The target is a DUF3219 family protein from Bacillales.

Target sequence: MDQTIIINDMEINAFNVQVGSTRKNGVTRITLSFDFEVTHAAYHDVTTLLYKNDFRVKVPEKNLEFPAAISSYSTSVVNLYEPGAVGNFNLELTEKE

Starting minibinder sequence: GLKEIFAYLNKMKRESKLSLKAQLMFDYFIGEASKALEKFDKEKAKGKGLNDKSQKKLLRKNIKLLKKFVKKFNLNKADVKIFKKIIKEMEKGL

The predicted pose of the binder on its target:
């Protein structure tokens, strides 16, 4: 089931959305894991957003809003430089201070 | 050509054990390079013949950009070694 995730000002139609937590240095932090599709047209904007690795994340359907950084990152193998290509990004974000 | 270089870049992205920071930087670089290639392909589709010199000029720009990003991102030694290998391979296309 698809859900909207907002990273900074970018709306992402995400699927396989899982909310969890992790414990680091005695502190419990929110984790958010999801997949989303990236088209050839969106690829530059998405990679430009992600490389900064400093986000305000909102999940409106779950009433979540927190600062986050990437803890896990993977992409499917696609030729995203070809028009019509679609890649799958899997992202895990972890709440930061 | 340029398409072969992009195929090589995607291969190296799949096969290399890069840190998270280096993976993010590499995808950012590929995004930048893809945008430049898209502009080049649009001009080709309009029937404008682009010569070998134009393709090499674009490749040279992309090599320079990757070198800049490797310095800017303060990558670890293992990551830098991988990107030096990638840059060397790209330079063979000049």
């Amino acid at each position: 089931m698809d859900q909207t995730i907002i990273i900074n000002d970018m709306e992402i139609n995400a699927f396989n959305v899982q909310v969890g937590s992790t414990r680091k240095n005695g502190v419990t932090r929110i984790t958010l894991s999801f997949d989303f599709e990236v088209t050839h047209a969106a690829y530059h904007d998405v990679t430009t957003l992600l490389y900064k690795n400093d986000f305000r994340v909102k999940v409106p359907e779950k009433n979540l809003e927190f600062p986050a950084a990437i803890s896990s990152y993977s992409t499917s193998v696609v030729n995203l430089y070809e028009p019509g290509a679609v890649g799958n990004f899997n992202l895990e974000l972890t709440e930061k201070e | 050509g340029l398409k072969e270089i992009f195929a090589y870049l995607n291969k190296m992205k799949r096969e290399s054990k890069l840190s998270l920071k280096a993976q993010l930087m590499f995808d950012y670089f590929i995004g930048e390079a893809s945008k430049a290639l898209e502009k080049f392909d649009k001009e080709k589709a309009k029937g404008k013949g682009l010569n070998d010199k134009s393709q090499k000029k674009l490749l040279r720009k992309n090599i320079k950009l990757l070198k800049k990003f490797v310095k800017k991102f303060n990558l670890n030694k293992a990551d830098v070694k991988i990107f030096k290998k990638i840059i060397k391979e790209m330079e063979k296309g000049l």

All structures and binding effects here were computed, and none was measured experimentally.

The first trial put G31L/K35H on the starting template. In binder helix 2, G31 grazed target Y43, H44 and T47, while K35 rested against H44. With both mutations, the binder was predicted to hold the target far less firmly. No reliable pose emerged. Leucine may not have fit where glycine let the helices approach closely, though K35H could also have contributed.

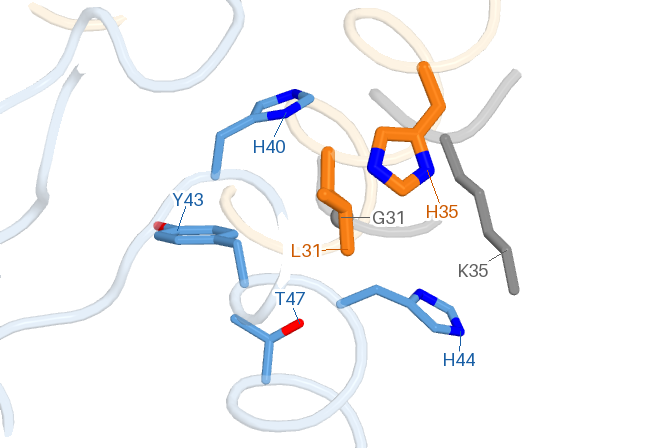
G31L/K35H near target H40, Y43, H44 and T47, with old side chains gray, new ones orange and target residues blue. Dashes in these pictures mark polar contacts in a single prediction; the description keeps to bonds found in a majority of the models.

N10F replaced a helix 1 asparagine that lightly touched target loop residues V78, N79 and Y81. According to the model, it decreased binding. The ring only brushed target Y43 and V78, while binder R14 lost its packing against V77 and binder D27 its hydrogen bond to Y43. Apparently the added bulk disturbed more than it gained.

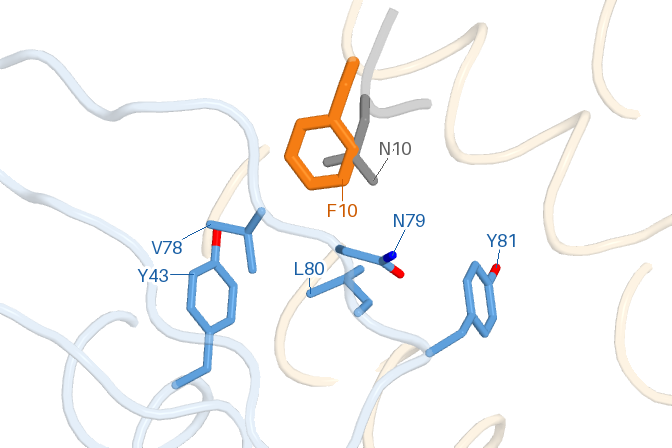
N10F beside target Y43 and V78 through Y81.

L24M/Y28S changed two helix 2 residues: L24, nestled among target L50, Y51, N53, I70 and Y73, and Y28, which lay against target T48 and Y51. This variant's modeled interface bound far worse. Its placement was uncertain, so neither mutation could be singled out, but disrupted hydrophobic packing was a plausible cause.

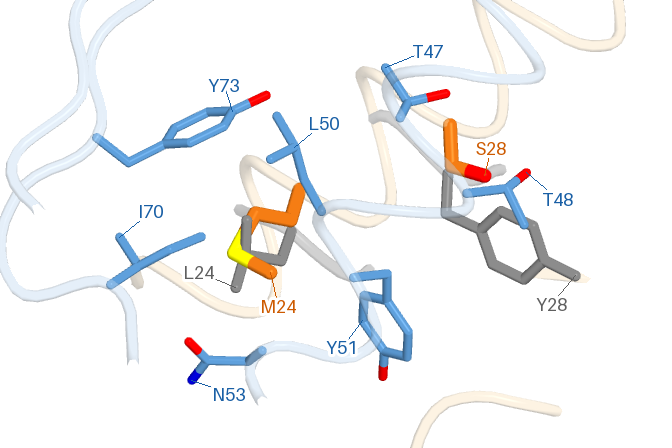
L24M/Y28S with target T48, L50, Y51, N53, I70 and Y73.

L24I/I30L altered the same leucine along with binder I30, which contacted target Y43. Given this pair, the model expected diminished binding. L30 still reached Y43, but I24 kept only target Y51. Isoleucine branches closer to the backbone and probably filled the patch less well, although it was not tested alone.

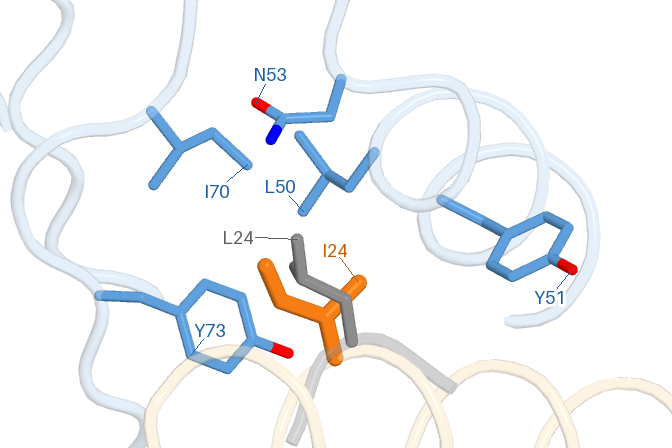
L24I among target L50, Y51, N53, I70 and Y73.

G31N/K35H returned to the glycine facing the target helix and the lysine on target H44. With these mutations, the binder's predicted hold was far weaker. Again there was no dependable pose. A polar replacement faring like a greasy one suggested crowding at position 31, but both trials shared K35H.

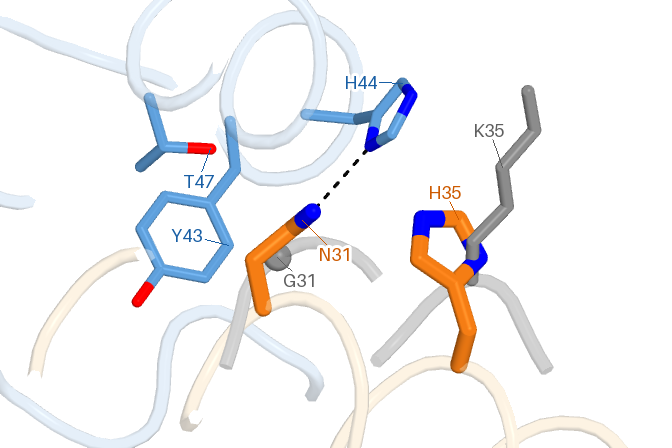
G31N/K35H opposite target Y43, H44 and T47.

Y28K exchanged the binder tyrosine lying on target T48 and Y51. In the model, this decreased binding. Lysine hydrogen-bonded to T48 but gave up Y51. Elsewhere, binder F6 and L37 picked up target L80, and binder R14 lost its packing on V77. The new polar bond likely could not repay the lost aromatic packing.

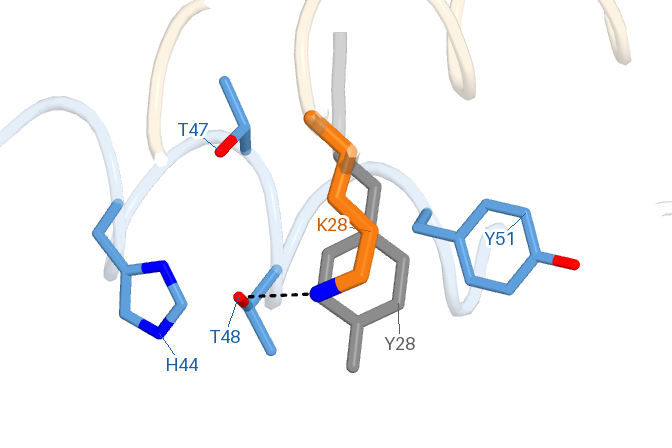
Y28K with target H44, T47, T48 and Y51.

D27W/G31V replaced binder G31 along with D27, which hydrogen-bonded to target Y43 and Y73 and pressed against T47 and Y73. The variant was computed to bind far worse, with no trustworthy pose. Losing a carboxylate suited to tyrosine hydroxyls, adding bulk at a close approach, or both could have been responsible.

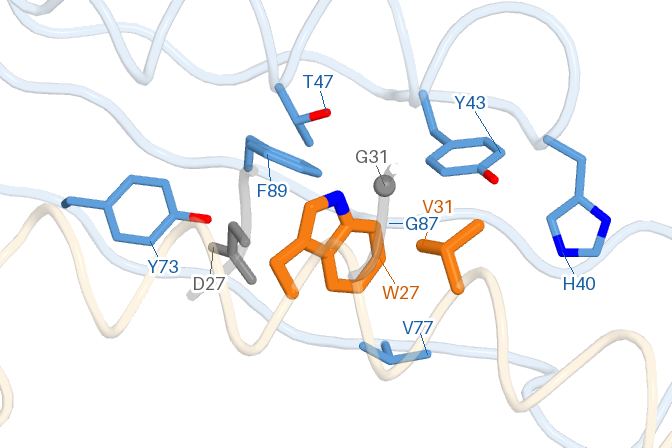
D27W/G31V with nearby target residues, including Y43, T47 and Y73.

In F6Y/E38L, the original F6 leaned on target Y81 and E38 hydrogen-bonded to target H40. Given these mutations, expected binding was greatly diminished. Y6 made no consistent target contact, and L38 touched H40 without the hydrogen bond, which its side chain cannot form. Either loss might have mattered.

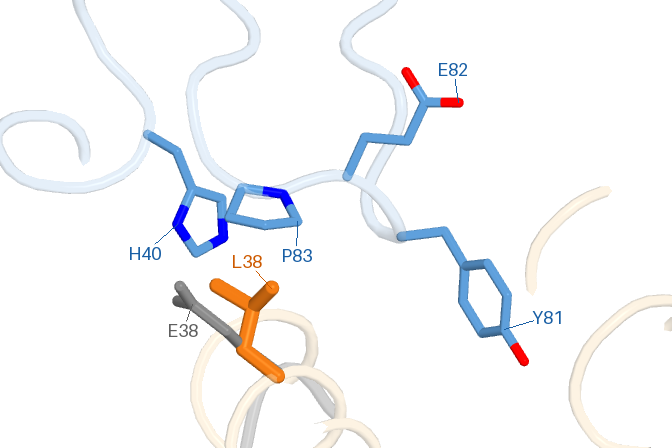
E38L near target H40, Y81, E82 and P83, with the old binder overlaid on the new pose.

S34M lengthened a helix 2 residue that scarcely reached target Y81. With it, the modeled binder held the target more firmly. Methionine settled against target H40, Y43, L80 and Y81. Its flexible, nonpolar chain probably filled space between the target's helix and loop, outweighing the loss of binder D27's hydrogen bond to Y43. This became the template.

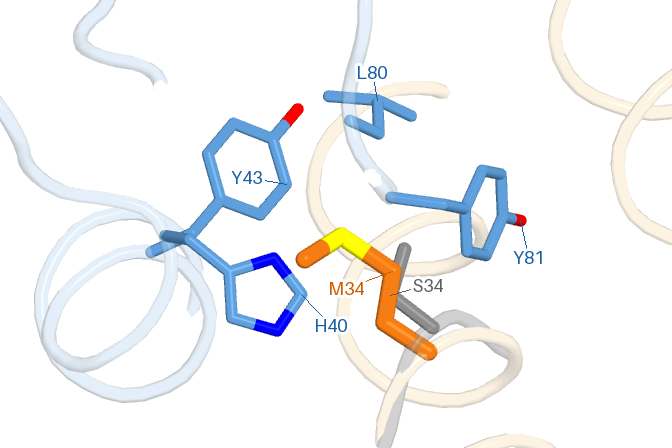
S34M among target H40, Y43, L80 and Y81.

L37Q/F73N changed binder L37, which skimmed target Y81, and binder F73 in helix 3, which sat against target Y51. According to the model, the pair increased binding, and both were carried forward. Q37 packed against Y81, while N73 kept contact with Y51 and added a hydrogen bond. Binder N10 also gained a hydrogen bond to target N79, and binder K13 and M25 gained packing on target T75 and Y51, respectively. Amides may have suited these partly polar tyrosines, but the credit could not be divided.

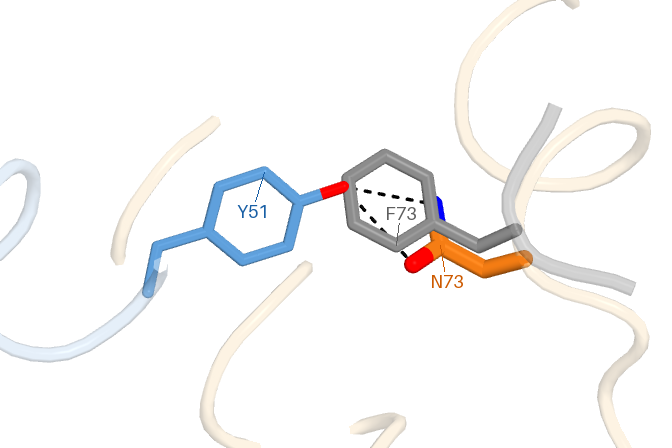
F73N beside target Y51.

N10Y replaced the asparagine now bonded to target N79. This variant's predicted interface bound about the same, so the template stayed. Tyrosine lay along target V78, N79 and L80, but the hydrogen bond disappeared, as did binder K13's packing on T75. The gains and losses seemingly canceled.

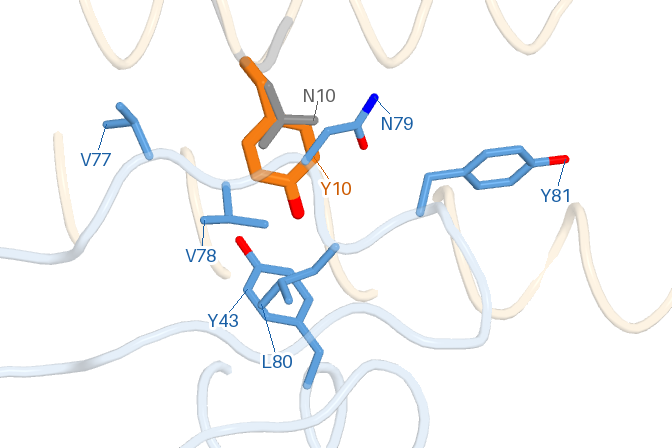
N10Y with target Y43 and V77 through Y81.

E32S/N73E swapped two binder residues that touched and hydrogen-bonded to target H44 and Y51, respectively. Given both, the model expected essentially unaltered binding, and neither was kept. S32 made a backbone-mediated hydrogen bond with H44, E73 preserved both interactions with Y51, and binder Y28 gained contact with H44. Retaining the same polar partners may explain the tolerance.

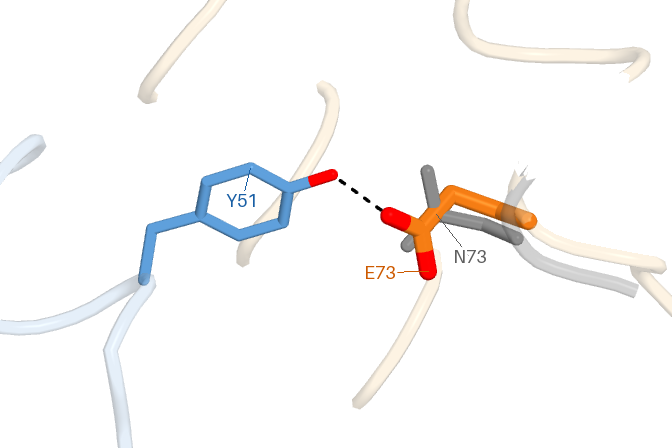
N73E next to target Y51.

N10F was then tried on the current template, where N10 bonded to target N79. With it, the binder was predicted to hold the target more firmly, and it joined the template. F10 packed against target Y43, N79, L80 and Y81, although binder K3 lost contact with Y81. The same mutation had hurt earlier, so S34M, L37Q and F73N, alone or together, presumably helped seat the ring. Tyrosine had not packed against Y43 or Y81, perhaps because its hydroxyl favored another orientation.

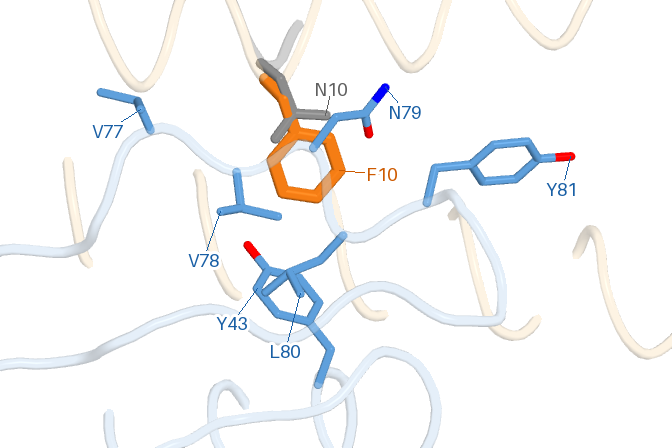
N10F with target Y43 and loop residues V77 through Y81.

F6Y alone added a hydroxyl to the ring resting on target Y81. According to the model, it left binding about the same, and it was not adopted. Y6 kept Y81, while binder M34 lost target H40. This cast suspicion on E38L in the earlier pair, though the template had since changed.

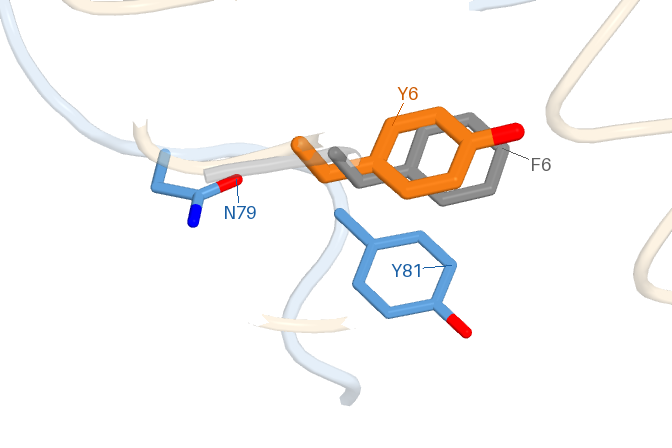
F6Y near target N79 and Y81.

R14A/K42E replaced binder R14, which lay against target V77 and hydrogen-bonded to its backbone, and binder K42, which had no persistent target contact. The variant's computed interface bound no differently to speak of, leaving the template unchanged. A14 still touched V77, E42 stayed unengaged, and binder M34 lost target H40. The arginine's hydrogen bond therefore looked dispensable.

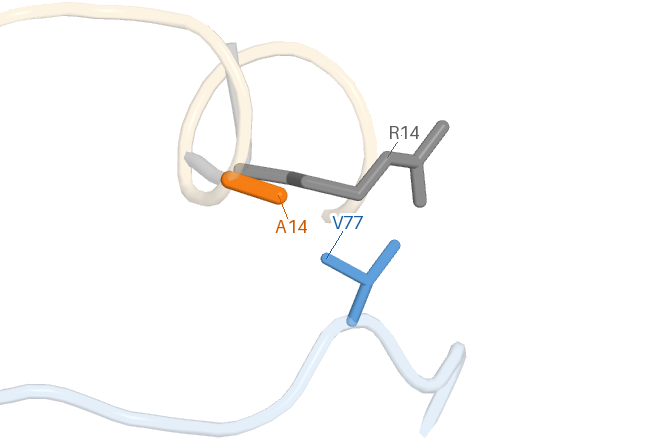
R14A beside target V77.

R14G/F69L removed that same side chain from beside target V77 and changed helix 3's F69, which made no lasting target contact. Given this pair, the model expected improved binding, and both were kept. G14 only grazed V77, and L69 just reached target Y51. Such faint contacts did not explain the gain, and neither mutation was tested alone.

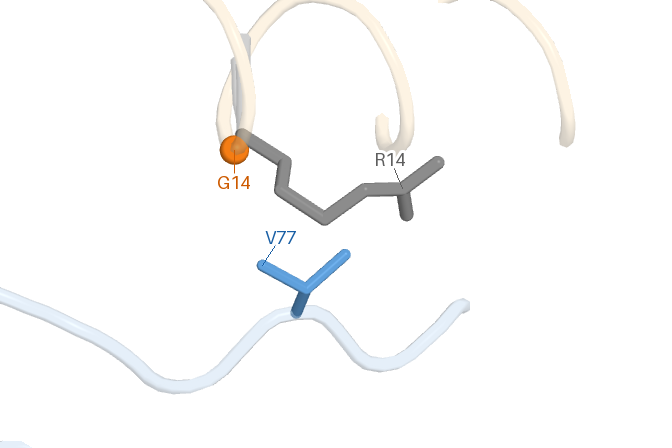
R14G beside target V77.

The best design overall carried N10F/R14G/S34M/L37Q/F69L/F73N and was predicted to bind far better than the start, with a confidently modeled interface.

Final sequence: GLKEIFAYLFKMKGESKLSLKAQLMFDYFIGEAMKAQEKFDKEKAKGKGLNDKSQKKLLRKNIKLLKKLVKKNNLNKADVKIFKKIIKEMEKGL

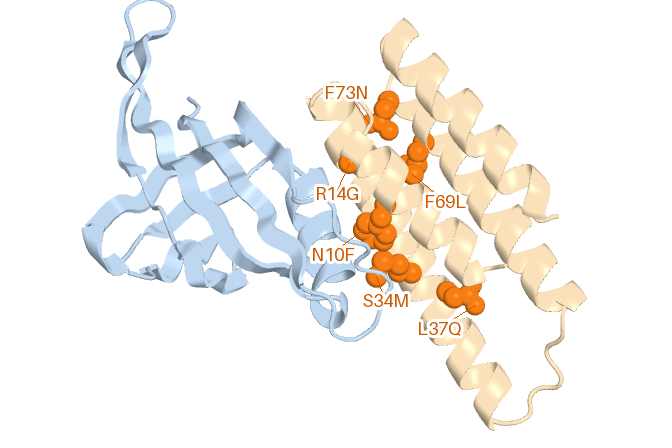
The final complex, with the target pale blue, the binder pale orange and side chains that differ from the start shown as orange spheres.

For this target, the predictions favored an interface carried by binder helix 2. It used leucine at 24 against target L50, I70 and Y73, aspartate at 27 bonding to target Y43 and Y73, and an aromatic ring at 28 over target T48 and Y51. Methionine at 34 and, in the later template, phenylalanine at 10 supplied nonpolar bulk between target Y43 and the loop around Y81, where binder position 6 accepted either phenylalanine or tyrosine in that later setting. Polar residues at binder 37 and 73, facing target Y81 and Y51, were favored as a pair, while positions 14 and 32 did not appear to need long side chains.

The predictions argued against removing the ring at binder 28. They also disfavored variants that replaced binder L24, D27 or E38 or enlarged G31, though those changes were only seen alongside other mutations.